# Designing a minibinder against a histidine kinase domain

The target is a bacterial signal transduction histidine kinase dimerisation/phosphoacceptor domain-containing protein.

Target sequence: MARSFSVEDLLARRPMDESPERHALFHRLNNQLGIILAHAELLEAKVPDAMNRARAGQIVASALEAMTTAKEIRRATDSPAQSQ

Starting binder: SSEELQRLLRRLIEEVEAGGASSPEVRSLLRQIERLLRRMNREDPPAFFAEFVEAVVAAINELAKKGDAAALRRLAEVFDL

The predicted pose of the binder on its target:
């Protein structure tokens, strides 16, 4: 026997957690990290000094980690039904 | 648009990895990517800051010119979401 759909099932599937404000903040953070990453990659590519080149590489790595963390935060807040 | 950008970036990375950094294909892809980014910024400014577009276009051009495909792959993560 097929299980009937309920209104609660339909509502639980909707992305109710993605408010315009949270969406805008996520995009803003991602853009800021993109600026940081772009400059750090250019520094790493252009700087002849090995120590400062390594510092730029550390900034690249940290920016990528921050972007990953931002994705995890978005997924944790966007869809509680999906995390269950 | 985002799907189109990711497709163009993937093609660019592949051409740079193959050693074609100076090829007409890479030059054409760079122009297409820049045009697309500037259009997206005009149509949806909250998604892209003007400073973001400026920085990323400059980085994409310089990294492709240097043949640094690994750096291009890292930078492309900005658009993966």
């Amino acid at each position: 026997m097929a299980r009937s759909f309920s209104v609660e099932d339909l509502l639980a599937r909707r992305p109710m957690d993605e408010s315009p404000e949270r969406h805008a903040l996520f995009h803003r953070l991602n853009n800021q990290l993109g600026i940081i990453l772009a400059h750090a990659e250019l520094l790493e590519a252009k700087v002849p000094d090995a120590m400062n080149r390594a510092r730029a590489g550390q900034i690249v790595a940290s920016a990528l980690e921050a972007m990953t963390t931002a994705k995890e935060i978005r997924r944790a807040t966007d869809s509680p039904a999906q995390s269950q | 648009s985002s799907e189109e950008l990711q497709r163009l970036l993937r093609r660019l990375i592949e051409e740079v990895e193959a050693g074609g950094a100076s090829s007409p294909e890479v030059r054409s892809l760079l122009r297409q990517i820049e045009r697309l980014l500037r259009r997206m910024n005009r149509e949806d400014p909250p998604a892209f800051f003007a400073e973001f577009v400026e920085a990323v276009v400059a980085a994409i051009n310089e990294l492709a010119k240097k043949g640094d495909a690994a750096a291009l792959r890292r930078l492309a993560e900005v658009f993966d979401l």

Every structure and binding outcome here is a model's prediction, with nothing measured in the lab.

1. The first design combines p.Glu62Asp and p.Arg74Gln in the binder. Glu62, on helix 3, rests against target Leu42 and Lys46, while Arg74, on helix 4, forms a salt bridge with target Glu41 and contacts Leu64. The pair is predicted to destabilize the complex severely, leaving no reliable pose. Shorter reach at 62 or lost charge at 74 could be responsible.

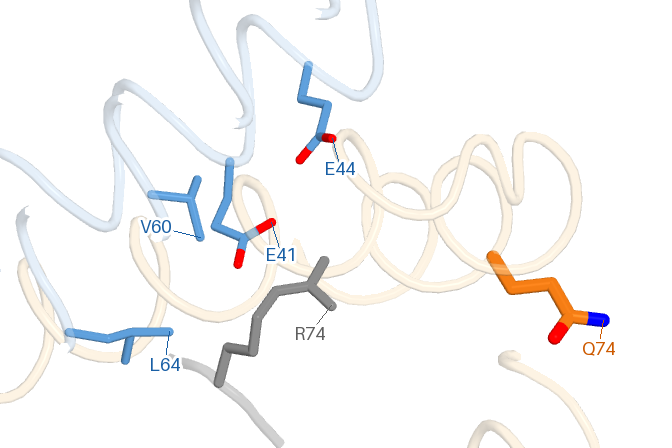
Here p.Arg74Gln is overlaid on the earlier pose near Glu41, Glu44, Val60 and Leu64, with the old side chain gray, the new one orange and target residues blue. Throughout, dashed lines are the polar contacts of just the one model drawn; some don't hold up in repeat predictions, and the text doesn't count them.

2. Next come p.Ala59Val and p.Leu63Met, both on helix 3. Ala59 sits against target Ala38 and Leu42, and Leu63 grazes target Glu41 and Ala45. Strong destabilization is predicted, and the model cannot place the binder with confidence. Valine may crowd a spot suited to alanine, though methionine could also contribute.

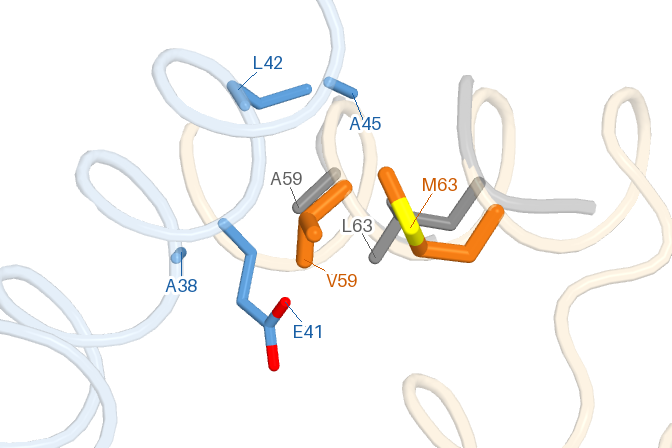
Mutations p.Ala59Val and p.Leu63Met are shown beside target Ala38, Glu41, Leu42 and Ala45.

3. Two loop residues change with p.Phe48Tyr and p.Leu81Asn. Phe48 brushes target Asn31, and the terminal Leu81 brushes target Asn30 and Arg74. The complex is predicted to be far less stable, with no dependable pose. Both mutations add polarity, but such faint original contacts do not explain the loss.

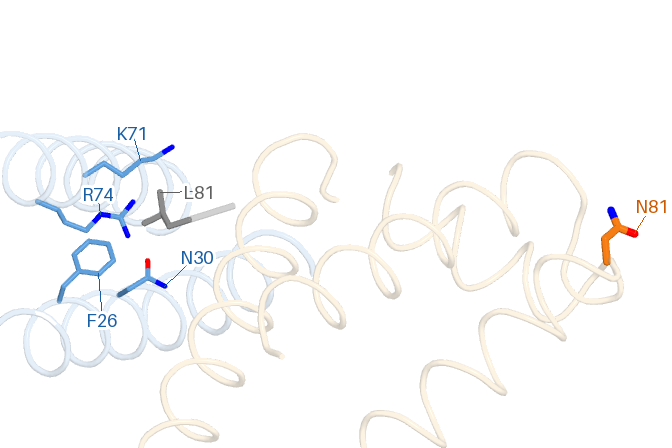
The p.Leu81Asn variant is laid onto the earlier pose near target Phe26, Asn30, Lys71 and Arg74.

4. This design carries p.Phe49Ser and p.Asp80Glu, both in loops. Phe49 lies against target Arg28 and Asn31, and Asp80 makes a salt bridge with target Lys71. Together they are predicted to stabilize the complex, and this becomes the current lead. Ser49 gains a backbone hydrogen bond with target Asn31, binder Ala47 gains one with target His27, and Glu80 holds no steady contact. A small residue may let the loop settle closer, although neither mutation is tested alone.

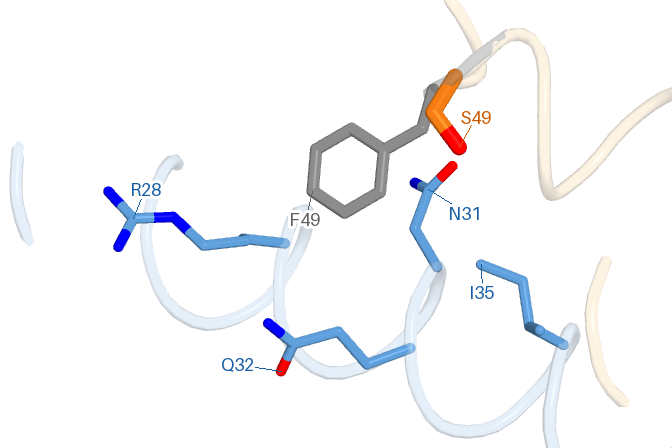
Mutation p.Phe49Ser appears with target Arg28, Asn31, Gln32 and Ile35.

5. With p.Glu51Asp, an acidic helix 3 side chain that leans on target Ile35 gets shorter. Predicted stability is essentially unchanged, so the current lead stays. Asp51 only skims Ile35, suggesting that this packing matters little.

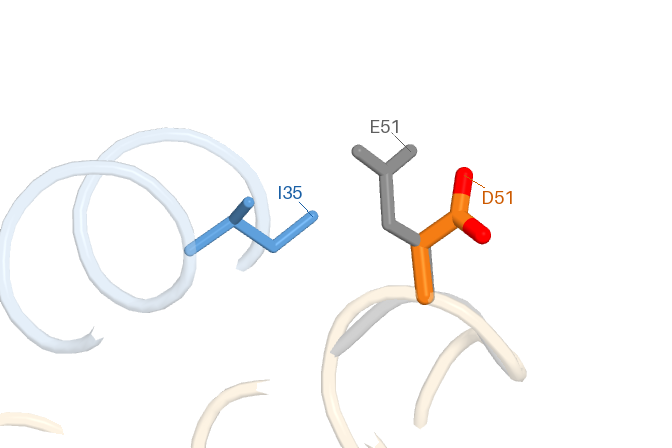
Mutation p.Glu51Asp is drawn next to target Ile35.

6. Mutation p.Ala47Phe puts a ring on the loop residue that shares a backbone hydrogen bond with target His27. The prediction is neutral, and the mutation is not kept. Phe47 retains that bond and adds packing against His27, but binder Ser49 loses its bond with target Asn31. Gain and loss may cancel.

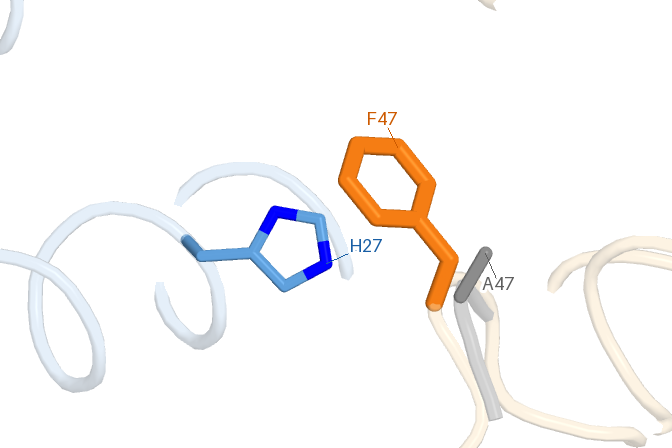
Mutation p.Ala47Phe is shown alongside target His27.

7. Now p.Arg74Phe joins p.Leu81Ala. In the current lead, Arg74 pairs with target Glu41 and touches Leu64, while Leu81 rests on target Asn30 and Lys71. The design is predicted to destabilize the complex greatly. Phe74 still reaches Leu64 but cannot form the salt bridge, and Ala81 only grazes the target's Arg74. Binder Ala47 gains a backbone bond with target Asn31 as Ser49 loses its own. Lost charge pairing and lost terminal packing are both plausible causes.

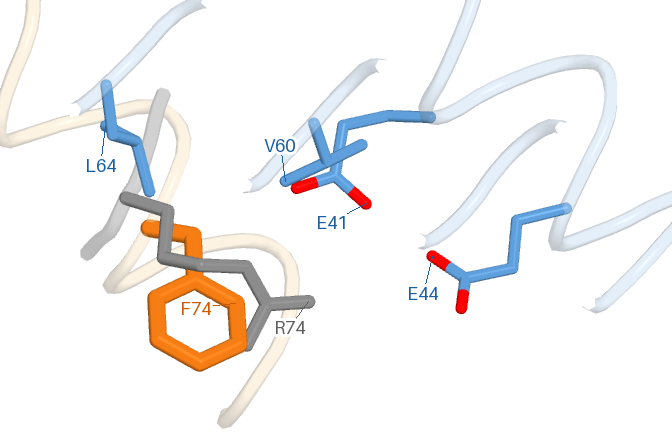
Mutation p.Arg74Phe is pictured with target Glu41, Glu44, Val60 and Leu64.

8. Mutation p.Glu62Arg reverses the charge of the residue lying against target Leu42 and Lys46. A large drop in predicted stability follows. Arg62 touches the same residues, so the likely problem is electrostatic: a positive side chain now sits beside a lysine.

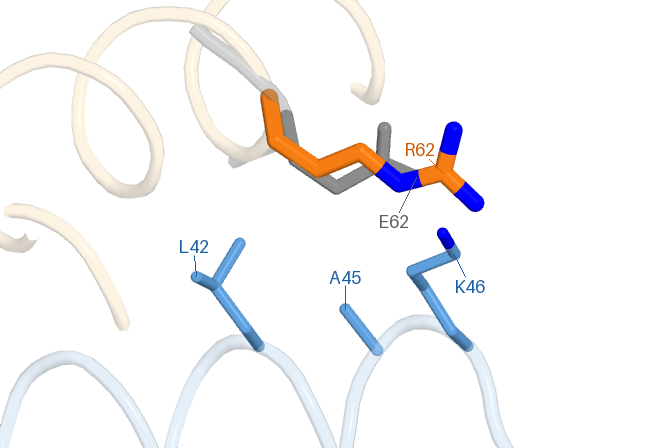
Mutation p.Glu62Arg is seen beside target Leu42, Ala45 and Lys46.

9. In p.Ser49Ile, a branched hydrophobic residue replaces the loop serine whose backbone bond engages target Asn31. This is predicted to be strongly destabilizing, and no trustworthy pose emerges. Since the larger phenylalanine allowed a pose, bulk alone seems an unlikely cause. Branching next to the backbone may restrict the loop's shape.

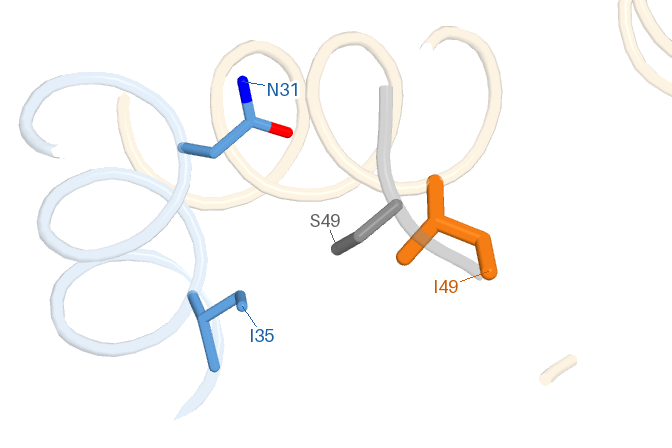
The p.Ser49Ile variant is overlaid on the earlier pose by target Asn31 and Ile35.

10. Here p.Ala59Val is paired with p.Leu63Gln. Ala59 contacts target Ala38 and Leu42, and Leu63 lightly touches target Glu41 and Ala45. The model predicts a much less stable complex. Val59 extends its contacts to Glu41, while Gln63 stays peripheral. Binder Glu62 trades packing for a salt bridge with target Lys46, Ser49 loses its bond with target Asn31, and Ala55 leaves target His39. Valine may wedge the helices apart, but both designs containing it also replace Leu63.

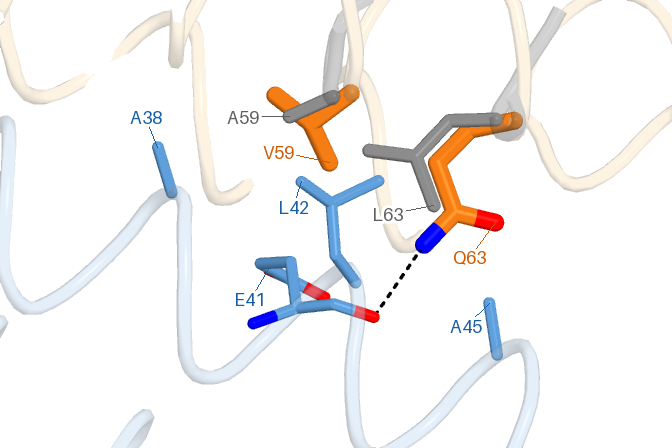
Mutations p.Ala59Val and p.Leu63Gln are drawn with target Ala38, Glu41, Leu42 and Ala45.

11. Mutation p.Pro46Val replaces a loop proline that just reaches target His27. It is predicted to stabilize the complex and joins the current lead. Val46 nestles against target Ala24 and His27 and makes a backbone hydrogen bond with Asn31. Binder Ala47 now rests on His27 and switches its backbone bond to Asn31, while Ala55 loses contact with target His39. Removing proline's ring frees a backbone NH and relaxes the loop, which probably permits this closer fit.

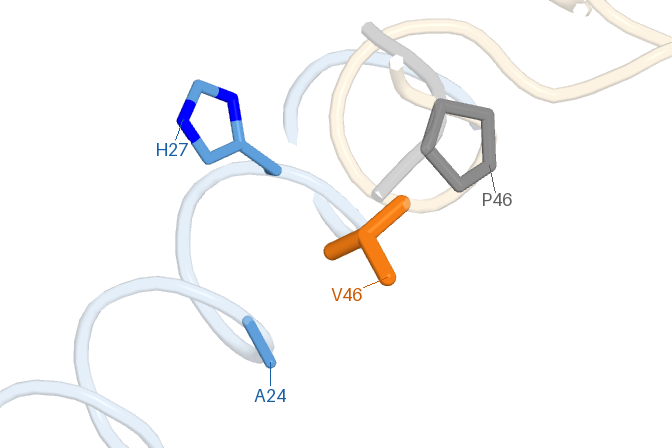
Mutation p.Pro46Val is shown near target Ala24 and His27, with the old binder laid onto the new pose.

12. With p.Glu51Gln, the residue against target Ile35 keeps its size and loses its charge. Predicted stability falls sharply, and the binder's placement becomes uncertain. Aspartate was tolerated, so the negative charge seems to matter, although the contacts reveal no charged partner on the target.

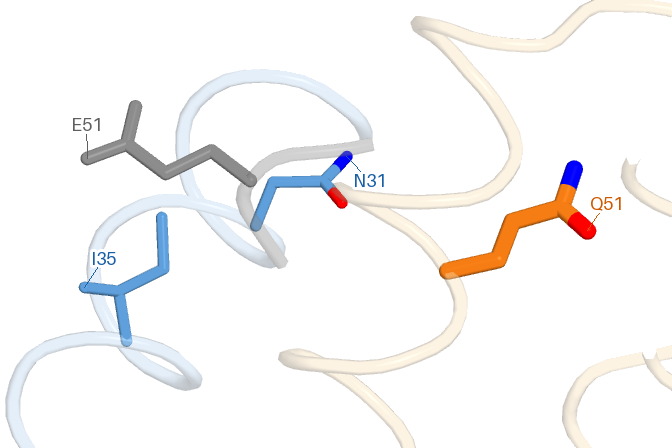
The p.Glu51Gln variant is placed on the earlier pose near target Asn31 and Ile35.

13. This design couples p.Glu51Asp with p.Phe52Tyr on helix 3. Glu51 touches target Ile35, and Phe52 covers target Asn31, Gly34 and Ile35. The combination is predicted to destabilize the complex. Asp51 makes only a glancing contact, Tyr52 loses Ile35, and binder Val78 loses its backbone bond with target Asn30. Because Asp51 was neutral in an earlier lead, the likelier cause is tyrosine's hydroxyl, which may fit poorly in this close packing.

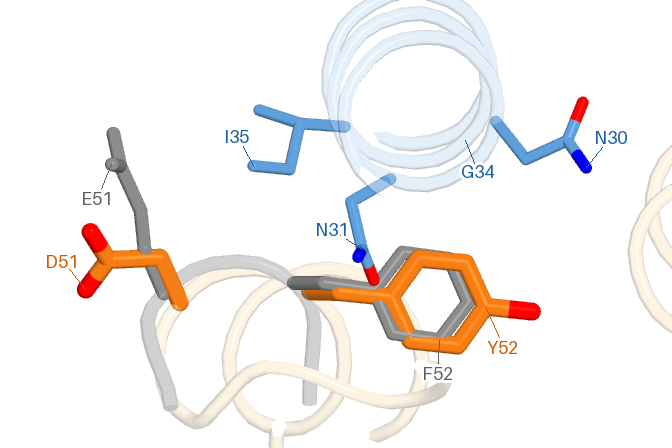
Mutations p.Phe52Tyr and p.Glu51Asp appear with target Asn30, Asn31, Gly34 and Ile35.

14. Next are p.Gln6Met and p.Phe52Leu. Gln6, on helix 1, has no lasting target contact, whereas Phe52 lies over target Asn31, Gly34 and Ile35. Stabilization is predicted, and both mutations enter the current lead. Leu52 keeps those contacts, Met6 makes no steady ones, and binder Leu81 comes away from target Asn30. Leucine may fit the shallow surface at Gly34 more comfortably, though an indirect contribution from Met6 remains possible.

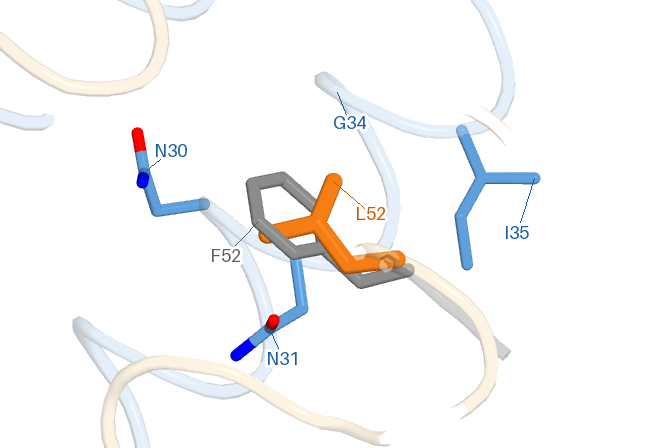
Mutation p.Phe52Leu is pictured beside target Asn30, Asn31, Gly34 and Ile35.

15. Mutation p.Glu51Gln returns in the current lead, where Glu51 now only brushes target Ile35. It is predicted to destabilize the complex heavily, again without a reliable pose. So slight a contact cannot account for this, which strengthens the inference that charge matters here.

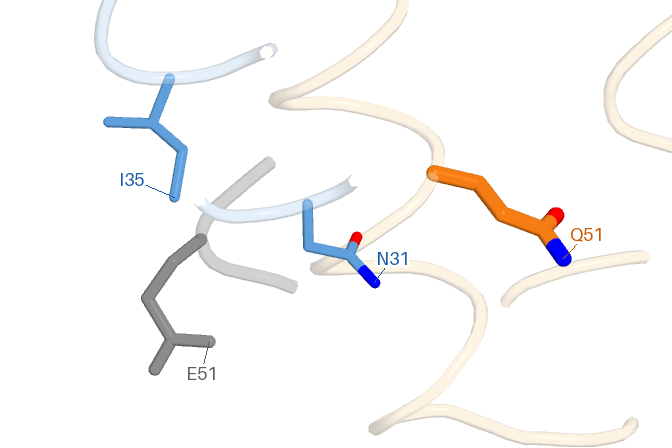
Mutation p.Glu51Gln is superimposed on the earlier pose beside target Asn31 and Ile35.

16. On its own, p.Arg74Asn shortens and neutralizes the binder arginine, which now bridges target Glu41 and Glu44 and contacts Leu64. The predicted destabilization is large. Asn74 finds no steady partner and the pose shifts, costing Ser49 its hydrogen bonds with target Asn31 and Glu80 its backbone bond with target Lys71. Arginine's reach and charge appear to anchor the binder, consistent with the glutamine and phenylalanine designs.

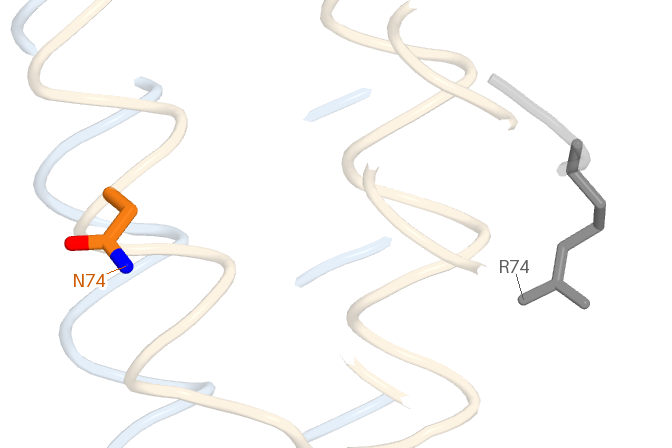
Mutation p.Arg74Asn is shown with the old binder laid onto the new pose and no target residue close enough to draw.

17. Mutation p.Ala71Pro alters a helix 4 residue that skims target Glu41. The complex is predicted to lose much of its stability, and the pose is unresolved. Proline cannot donate a helical hydrogen bond, so it may distort the helix carrying binder Arg74, Leu75 and Val78.

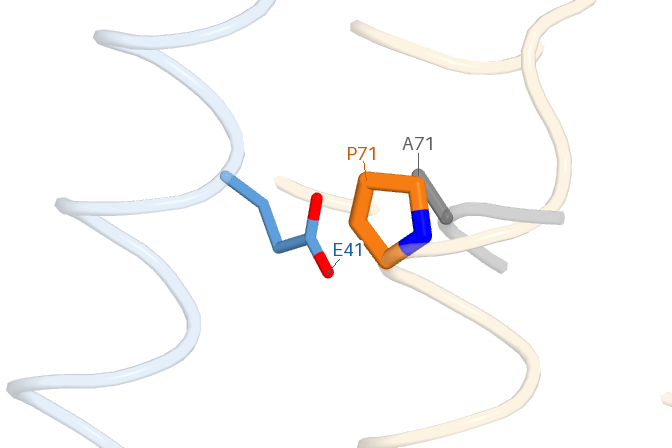
The p.Ala71Pro variant is laid onto the earlier pose near target Glu41.

18. In p.Leu63Ser, a small polar residue replaces the leucine at the edge of target Glu41 and Ala45. This too is predicted to destabilize the complex markedly, with no convincing pose. The light contacts offer little explanation. Leucine may support the binder's own helix packing, which could also bear on the methionine and glutamine designs.

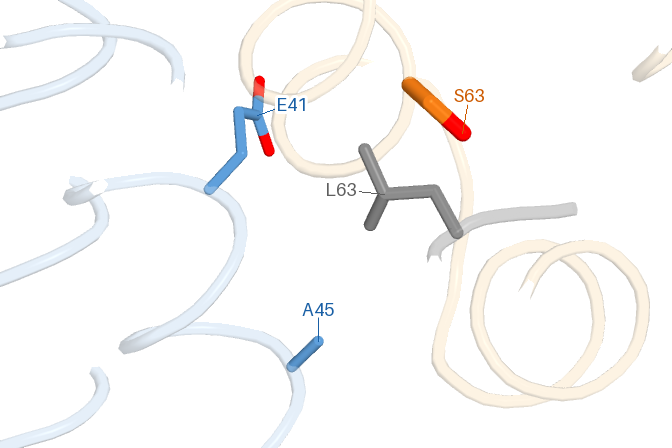
The p.Leu63Ser variant is overlaid on the earlier pose by target Glu41 and Ala45.

19. This design brings together p.Lys66Met and p.Leu81Tyr. Lys66, on helix 3, lies against target Ala45, and Leu81 now rests on target Phe26. A major loss of stability is predicted, and the model settles on no clear pose. Removing lysine's charge or enlarging the terminal residue might be responsible, but the effects cannot be separated.

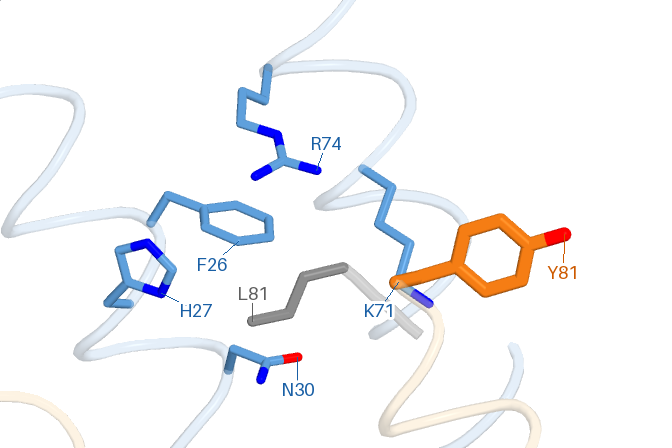
The p.Leu81Tyr variant is placed on the earlier pose among target Phe26, His27, Asn30, Lys71 and Arg74.

The best design overall is design 14, carrying p.Gln6Met, p.Pro46Val, p.Phe49Ser, p.Phe52Leu and p.Asp80Glu. Its complex is predicted to be far more stable than the starting one, with a confidently modelled interface.

Final binder: SSEELMRLLRRLIEEVEAGGASSPEVRSLLRQIERLLRRMNREDPVAFSAELVEAVVAAINELAKKGDAAALRRLAEVFEL

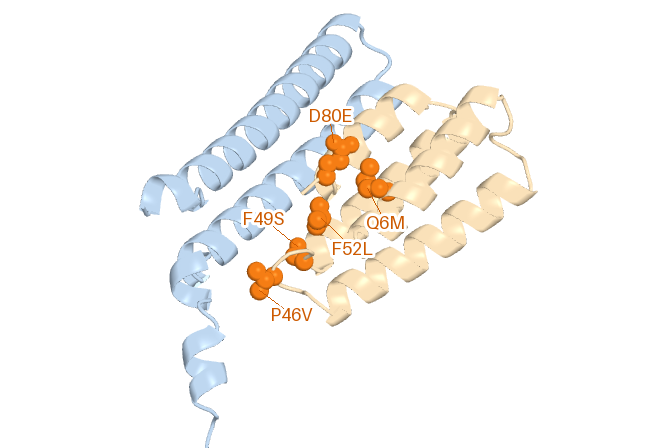
The whole final complex shows the target in pale blue, the binder in pale orange and the side chains that differ from the start as orange spheres.

For this target, the predictions favor a binder loop that hydrogen-bonds to target Asn31 through Val46, Ala47 and Ser49, with valine also covering target Ala24. They favor compact hydrophobic residues along the target's helices: Leu52 over Gly34 and Ile35, Ala55 on Ile35, Ala59 on Ala38 and Leu42, Leu75 on Leu37 and Ala38, and Val78 on Gly34 and Met67. Near the binder's end, Glu77 and Glu80 make backbone bonds with target Lys71, and Leu81 meets target Phe26.

The preferred charges are a long, positive arginine at binder position 74, facing target Glu41 and Glu44, glutamate at 62, beside target Lys46, and either acidic residue at 51. Binder Leu63 is worth keeping despite its light contact.

Single mutations argue against proline at binder position 46 or 71, isoleucine at 49, glutamine at 51, arginine at 62, serine at 63 and asparagine at 74. Tyrosine at 52, valine at 59 and replacements of Phe48, Lys66 or Leu81 also look unfavorable in the predictions, though that evidence comes only from paired mutations.